# Side chains at the interface of a minibinder and a Roadblock/LAMTOR2 domain

A phenylalanine projects from a helix of the Roadblock/LAMTOR2 domain-containing protein of Aliiroseovarius, near the open edge of a β-sheet. This protein is the target of the 65-residue minibinder examined here. All structures and effects on binding described below are computed predictions, and none is a laboratory measurement.

Target sequence: MLQSDMAGDTPVSLDDALTAAMQSVPNCVAAGYIDMQTGFLLGLEGRDDDSMAALENMSTSIANLILGQGISAFEKLLSSGEESQGSGFGEIAIYSGDRLYLLLRRADQPDHVVCFVSKGHTNVGLALAKSTSKMNMISAAV

Starting binder: DDDDRERVWFRFTPRPGDEPVTVILSSKDPSFLRRAAELARRSEDVRRFIARLLLRYGFPPLRRQ

In silico complex, binder last:
């Protein structure tokens, strides 16, 4: 028996959930789960050591981007003295260095972010659609 | 039309000769996205500010120098 018949009843670990999500996200070479309060990677999977190391080195920077002065300053600029209705952004995609980085915030745990790294020629719309479709599975494994 | 409700795009070149960087923001707050899209379309300074802010705090070509 392979793994194909366990989707409904078998518990899914975070490592397994990240691995499965990587198979759906086009050209994906790494995936991580970050607690932004600590900067810790709670899960990390990858196709190669360079991609995994890149995510490890970025986890604190991602936390600083989102919880630090970066996104808060942007949200203040957009508010211009008006009251904000919500938490700001839900997803960020960045094409840089022949890579596409996807940062997806959990709606029910906004201090947690899922990150995917794909190759830079990847279509961002498809990558966002596929990564978003996996967020519930990943969330259930945490 | 629907794309405006879901995403805002920013593009810049960090230094002359560097690869361009494209940043895309998405939000479940429609008023946030509408406001971001309006400001980004009408102000080059806002687009540059957002892109530099996101890159200053963590995106990766800067460390390979």
């Amino acid at each position: 028996m392979l793994q194909s018949d366990m989707a409904g009843d078998t518990p899914v670990s975070l490592d397994d959930a990240l691995t499965a999500a990587m198979q759906s996200v086009p050209n994906c070479v790494a995936a991580g789960y970050i607690d932004m309060q600590t900067g810790f990677l709670l899960g990390l999977e990858g196709r190669d050591d360079d991609s995994m190391a890149a995510l490890e080195n970025m986890s604190t920077s991602i936390a600083n981007l989102i919880l630090g002065q970066g996104i808060s300053a942007f949200e203040k600029l957009l508010s211009s003295g008006e009251e904000s209705q919500g938490s700001g952004f839900g997803e960020i995609a960045i094409y840089s260095g022949d890579r596409l980085y996807l940062l997806l915030r959990r709606a029910d745990q906004p201090d947690h972010v899922v990150c995917f790294v794909s190759k830079g020629h990847t279509n961002v719309g498809l990558a966002l659609a596929k990564s978003t479709s996996k967020m519930n599975m990943i969330s259930a494994a945490v | 039309d629907d794309d405006d409700r879901e995403r805002v795009w920013f593009r810049f070149t960090p230094r002359p000769g560097d690869e361009p960087v494209t940043v895309i923001l998405s939000s479940k707050d429609p008023s946030f996205l509408r406001r971001a899209a309006e400001l980004a379309r009408r102000s080059e300074d806002v687009r540059r500010f957002i892109a530099r802010l996101l890159l200053r705090y963590g995106f990766p070509p800067l460390r390979r120098q």

The phenylalanine is target F74, which in the starting model meets binder L25, A36 and I50. Beside it, the binder's second strand extends the target's sheet through backbone hydrogen bonds to G90, E91, A93 and Y95. The binder's first helix lies against target L78 and F89, its second helix against L65 and G70, and the following loop reaches M58 and Y101. Each candidate is made from the incumbent, the best design so far, and compared with it. Mutations always refer to the binder.

## The paired strand and its flanking contacts

If the binder is given S27M and R63K, it will likely bind the target worse. Binder S27 hydrogen-bonds to the backbone of target G88 and rests against F89, whereas binder R63 has no lasting partner. The candidate cannot be placed reliably on the target. Losing the serine hydroxyl is a plausible cause, although the two mutations are not separated.

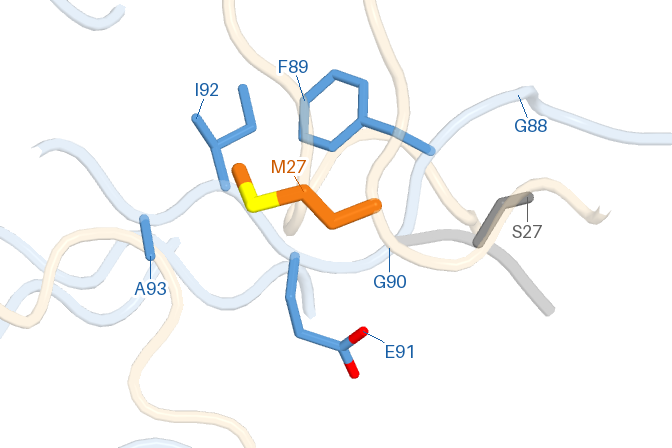
S27M laid onto the incumbent's pose near target G88, F89 and E91, with the old side chain gray, the new one orange and target residues blue. These views use one predicted model apiece and draw its polar contacts as dashes; the text follows the consensus of the predictions, so the two can differ.

Calculations indicate that I24V with A36M disfavors complex formation. Binder I24 pairs with the backbone of target A93 and covers A93 and Y95, while binder A36 faces target F74. No dependable pose emerges. Valine may cover too little of the sheet, or methionine may crowd the helix contact.

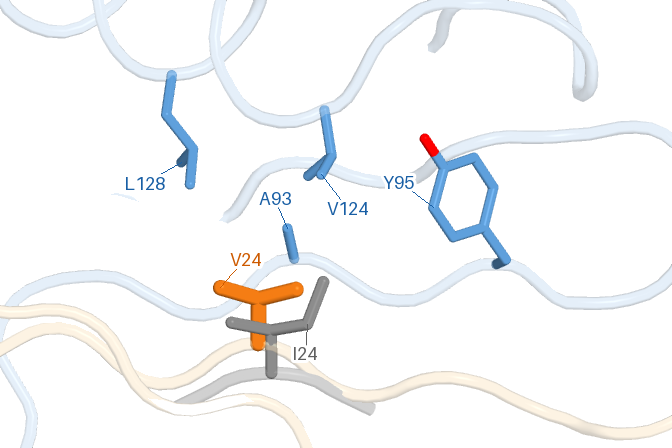
I24V beside target A93, Y95, V124 and L128.

Relative to the incumbent, V23S with L25H makes the predicted interaction weaker. Binder V23 originally lies against target I94, and binder L25 against target F74 and I92. The new contacts are uncertain, but burying polar groups on this oily surface would probably cost them their water without compensation.

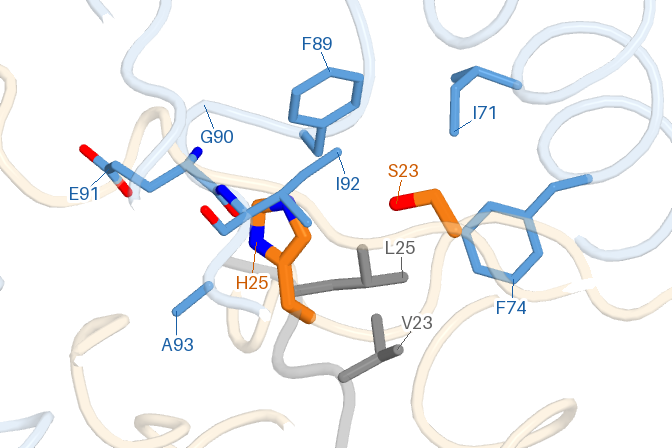
V23S and L25H laid onto the incumbent's pose near target F74, F89 and I92.

For F59L with R63A, the computed effect on binding is unfavorable. The ring of binder F59 sits in a pocket formed by target M58, L65, I94 and Y101, while binder R63 makes no persistent contact. The model finds no convincing placement for the candidate, perhaps because leucine fills the pocket less completely.

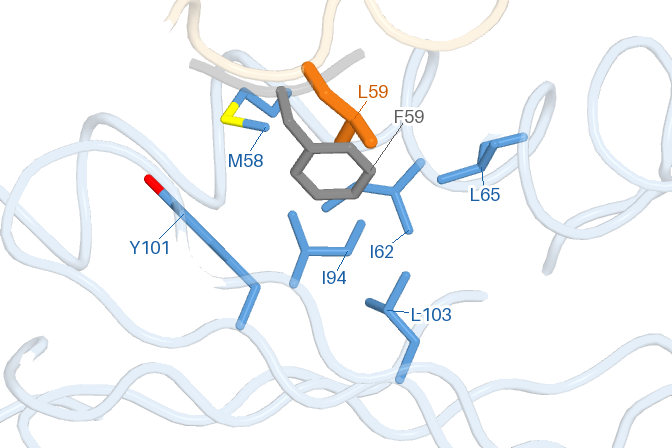
F59L among target M58, I62, L65, I94 and Y101.

With I24F and K28I, the binder is expected to hold the target more loosely. Binder K28 only grazes target G88, so the larger change is probably at position 24, over target A93 and Y95. The new pose is unresolved. Both a smaller and a larger replacement now accompany losses, which suggests, without isolating the effect, that isoleucine fits this surface well.

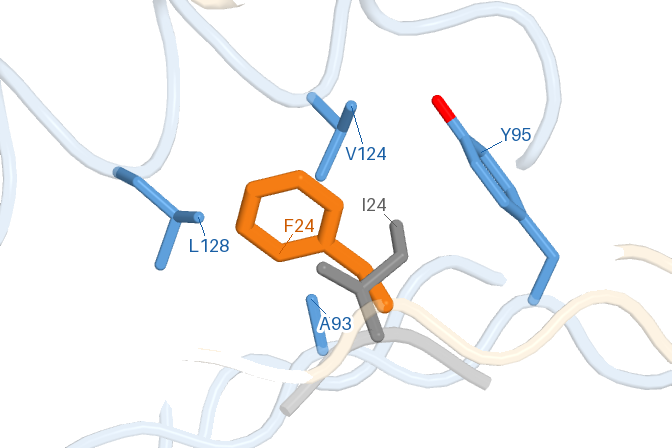
I24F beside target A93, Y95, V124 and L128.

## The helical face

Together, F32Q and R35E in the first helix are predicted to disfavor binding. Binder F32 nestles among target E75, L78, G88 and F89, and binder R35 donates a hydrogen bond to the backbone of target L78. The candidate has no trustworthy pose. Glutamate cannot donate that bond, and glutamine gives up the aromatic surface, so either change may contribute.

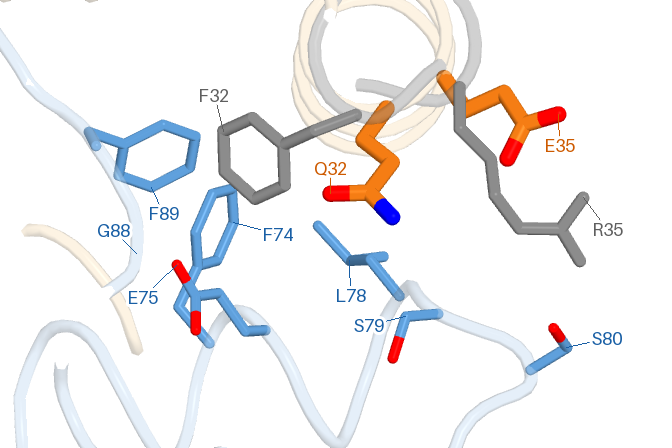
F32Q and R35E near target E75, L78, G88 and F89.

Given S31Y and F32N, the binder will likely bind much as before. Position 31 stays out of the interface, and binder N32 only brushes target S84, G88 and F89. Binder L25 and L33, however, gain contact with target F89, which may offset the missing ring. F32 is therefore replaceable in at least this setting.

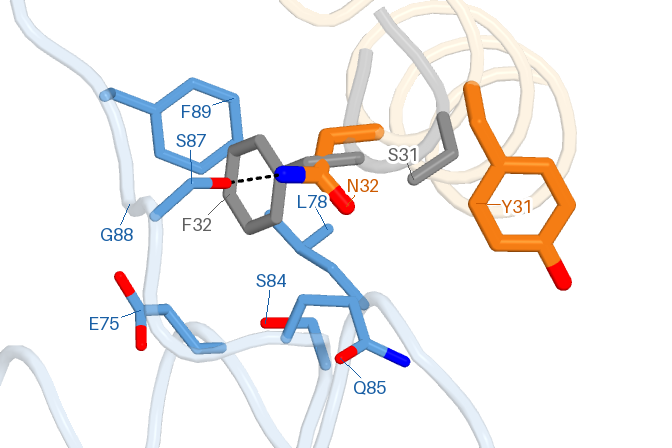
S31Y and F32N near target L78, S84, G88 and F89.

The calculations find I50Y with R63H neutral toward complex formation. Tyrosine at binder position 50 leans on target F74 as isoleucine does, and position 63 still lacks a partner. There appears to be room for a ring here, but no evident reward. The starting design remains the incumbent.

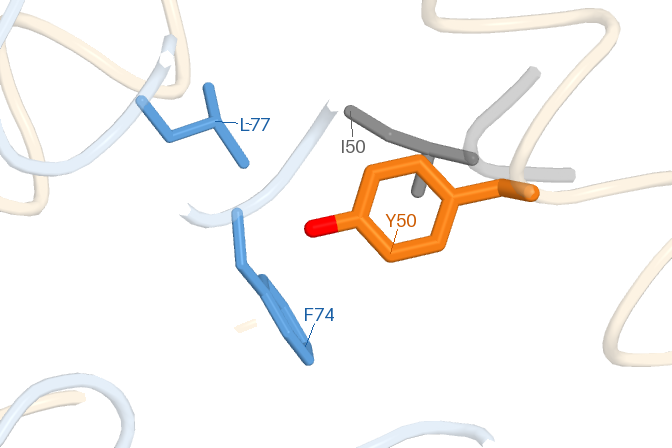
I50Y beside target F74 and L77, with the old binder laid onto the new pose.

## The ends of the sheet edge

Relative to the incumbent, S26A with P60V makes the modelled interaction far stronger. Binder A26 keeps the backbone hydrogen bonds to target G90 and E91 and still touches E91, but loses the serine's side-chain bond to it. Binder P60 skims target S96 and Y101, and V60 skims only S96. Elsewhere, binder L25 and A36 gain contact with target F89.

These local changes hardly explain so large a gain. Alanine may seat the strand better, or removing proline may free the backbone next to binder F59. Both mutations are carried forward in the new incumbent.

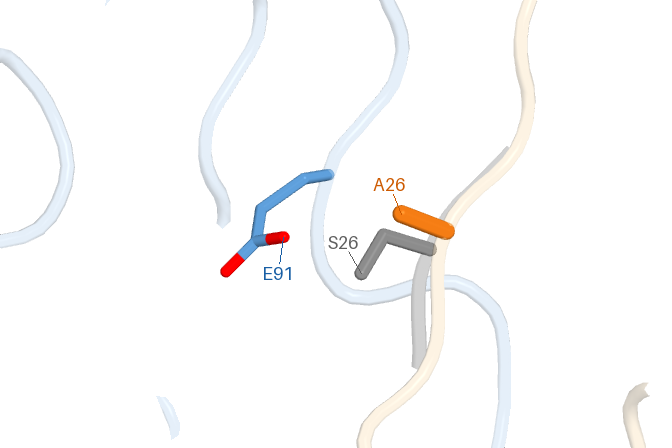
S26A beside target E91.

For A26V with V60H, the predicted effect is unfavorable. Binder V26 retains the pairing with target G90 and E91, and binder H60 touches target S96 as lightly as valine does. The contacts offer no explanation, although added bulk at either position is a possibility.

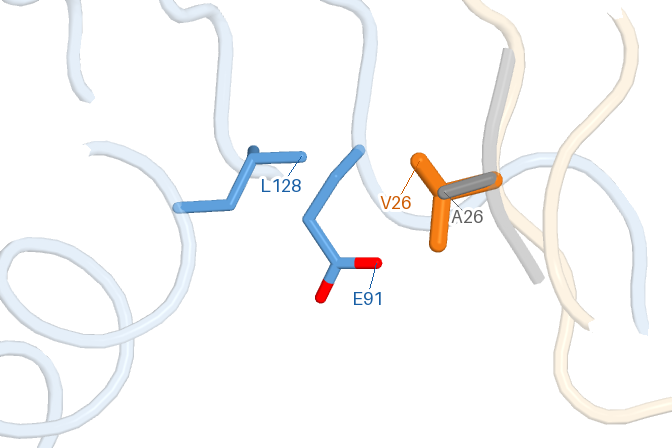
A26V near target E91 and L128.

## The second helix and the pocket loop

With F49Y and L53V, the binder is expected to hold the target about as tightly as the incumbent does. Binder Y49 keeps the contact with target G70, reaches A73, and adds hydrogen bonds to the backbone of Q69 and G70. Binder V53 retains target L65 and G70 but loses I71. Binder I50 and L54 also pick up target F74 and L65, respectively. Gains and losses may cancel, and neither mutation is kept.

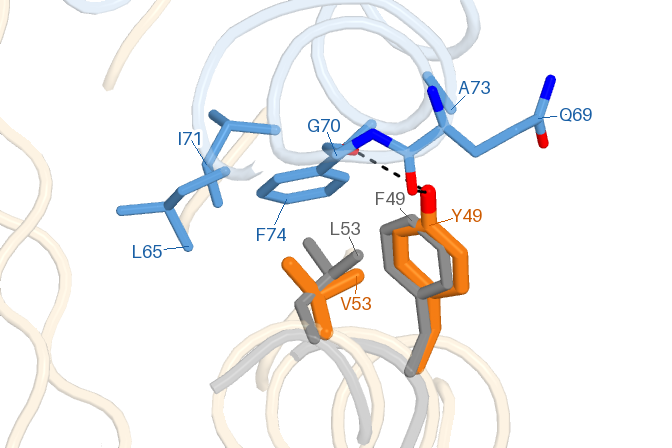
F49Y and L53V near target L65, Q69, G70, I71 and A73.

Within the binding region, I24V with F59Q strongly disfavors predicted binding. In the incumbent, I24 covers target A93, Y95 and V124. Binder F59 contacts target M58, I62, L65, I94 and Y101, and its backbone hydrogen-bonds to S96. The candidate cannot be positioned with confidence. A polar amide should suit that pocket poorly, though I24V also features in an earlier loss.

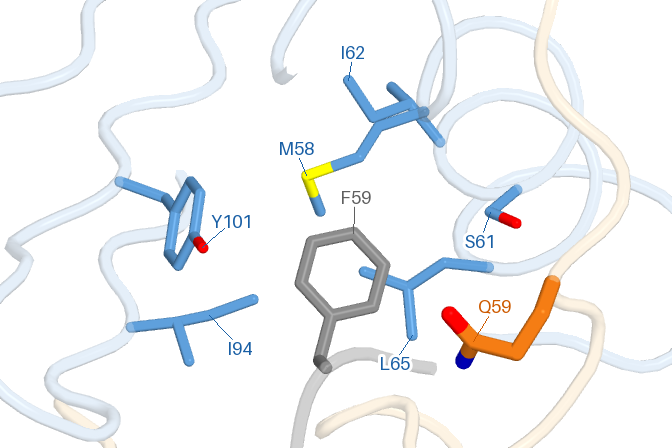
F59Q laid onto the incumbent's pose among target M58, I62, L65, I94 and Y101.

If the binder receives Y57R and F59I, it will likely bind far worse. Binder Y57 lies along target S61, N64 and L65, with a backbone hydrogen bond to S61, and arginine keeps none of these contacts. Binder I59 leaves the pocket and merely grazes target N57. The whole binder shifts: its L39 and F49 gain target F74, and F49 also gains L65, while its L25 and S27 lose target F89 and its F32 loses E75. The two aromatic residues together seem to hold the binder in register.

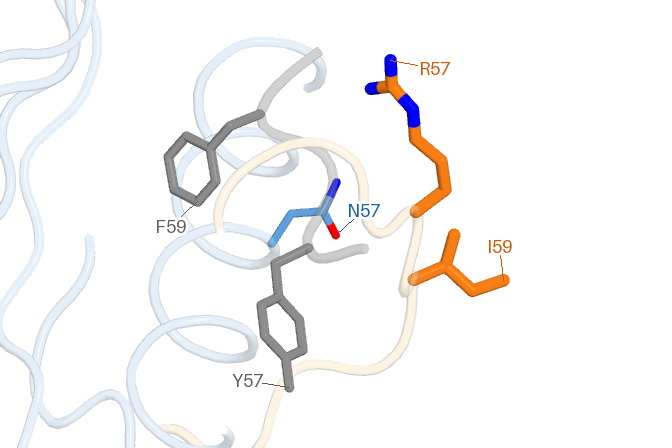
Y57R and F59I with target N57, the old binder laid onto the new pose.

Calculations indicate that E19Y with V60T greatly disfavors complex formation. Binder E19 has no stable partner on the target, and binder V60 only skims target S96, yet the candidate yields no reliable pose. The contacts do not account for this. Threonine resembles valine in shape, so polarity beside the pocket could matter, but so could the change at position 19.

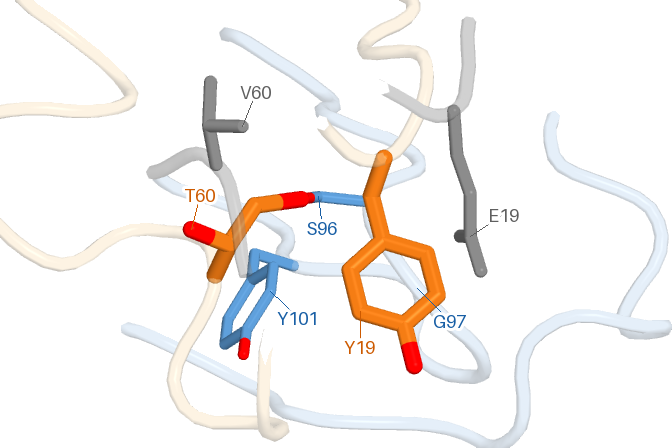
E19Y and V60T with target S96, G97 and Y101.

Relative to the incumbent, A26L with F59L makes the computed interaction far weaker. The mutations enlarge the side chain next to target E91 and remove the ring from the pocket around target I94, leaving the binding geometry undetermined. The result agrees with earlier losses involving each position, without showing which matters more.

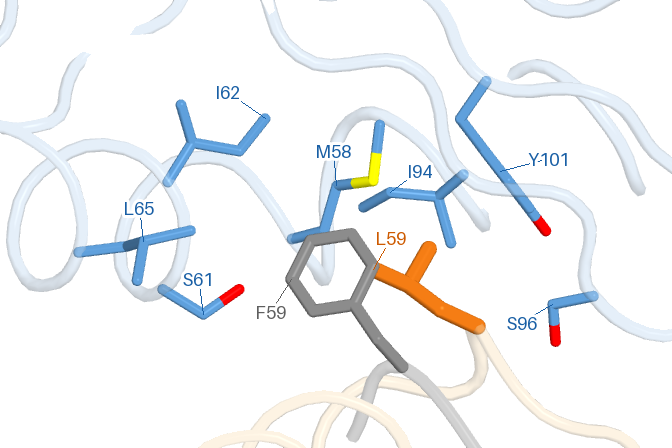
F59L among target M58, I62, L65, I94, S96 and Y101.

## The first helix and its surroundings

For F32N with Y57F, the predicted effect is strongly unfavorable. Asparagine removes the ring lying against target E75, L78, G88 and F89, while phenylalanine removes a hydroxyl from the ring along target S61, N64 and L65. No credible pose results. The earlier tolerance of F32N casts suspicion on Y57F, but that candidate has a different background and companion mutation, so the hydroxyl's importance remains unproven.

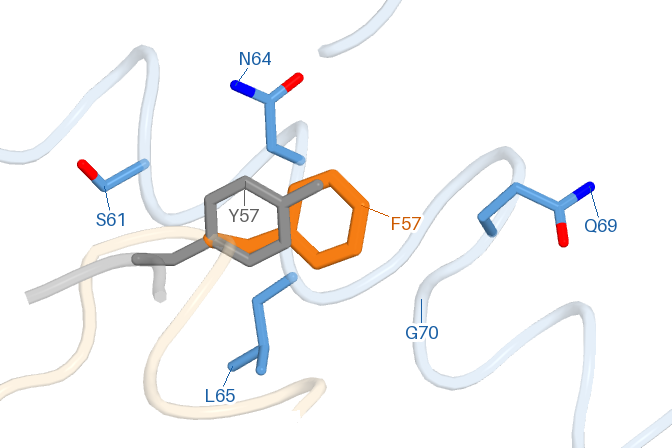
Y57F laid onto the incumbent's pose near target S61, N64 and L65.

F12L in the first strand, with A40I in the first helix, is predicted to favor binding. Binder position 12 makes no sustained target contact before or after. Binder A40 has none either, but I40 reaches target F74. Around that ring, binder I50 gains contact while F10 and L25 lose it. Binder F32 also gains target S87, and binder L54 loses target I94. The larger aliphatic side chain plausibly improves the enclosure of F74, although F12L may contribute by rearranging the binder's core. Both mutations are kept.

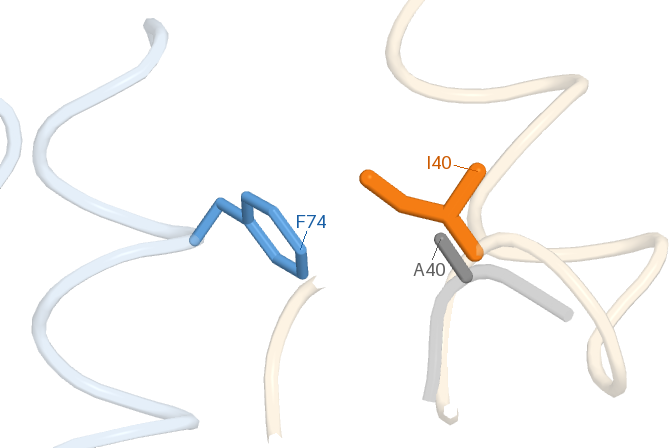
A40I beside target F74.

## The interface as a whole

This candidate is the best design overall. It carries F12L, S26A, A40I and P60V, its interface is modelled with confidence, and it is predicted to bind far better than the starting design.

Final binder: DDDDRERVWFRLTPRPGDEPVTVILASKDPSFLRRAAELIRRSEDVRRFIARLLLRYGFVPLRRQ

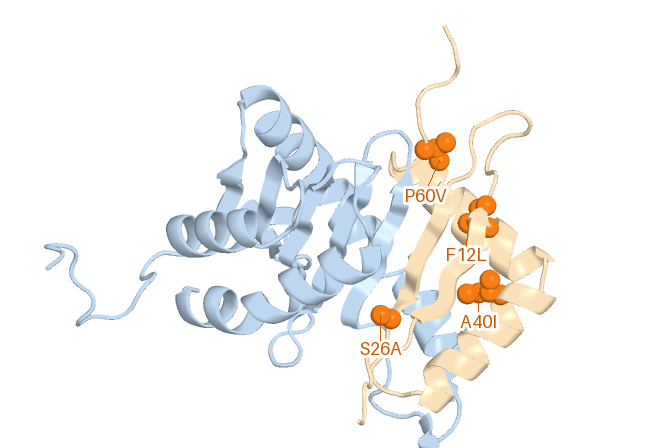
The whole final complex, with the target pale blue, the binder pale orange and the side chains that differ from the start as orange spheres.

The predictions favor a binder that pairs with the target's sheet edge through positions 22, 24 and 26 and covers the adjoining hydrophobic surfaces. Along that strand they favor isoleucine at 24, nonpolar residues at 23 and 25, a small alanine at 26, and a serine at 27 that can bond to target G88. Around target F74 and F89, the preferred binder presents A36, I40 and a hydrophobic residue at 50. Binder R35 supplies a hydrogen bond to target L78, and F32 is safer retained, although one candidate does without it.

At the other end of the site, the models favor binder Y57 against target L65 and binder F59 in the pocket lined by target M58, L65, I94 and Y101, followed by valine at 60. Every candidate that replaces F59 is predicted to bind worse. The predictions also discourage polar residues at binder positions 23 and 25, extra bulk at 26 or 36, and an acid at 35. Because the mutations all come in pairs, each of these single-position preferences remains an inference.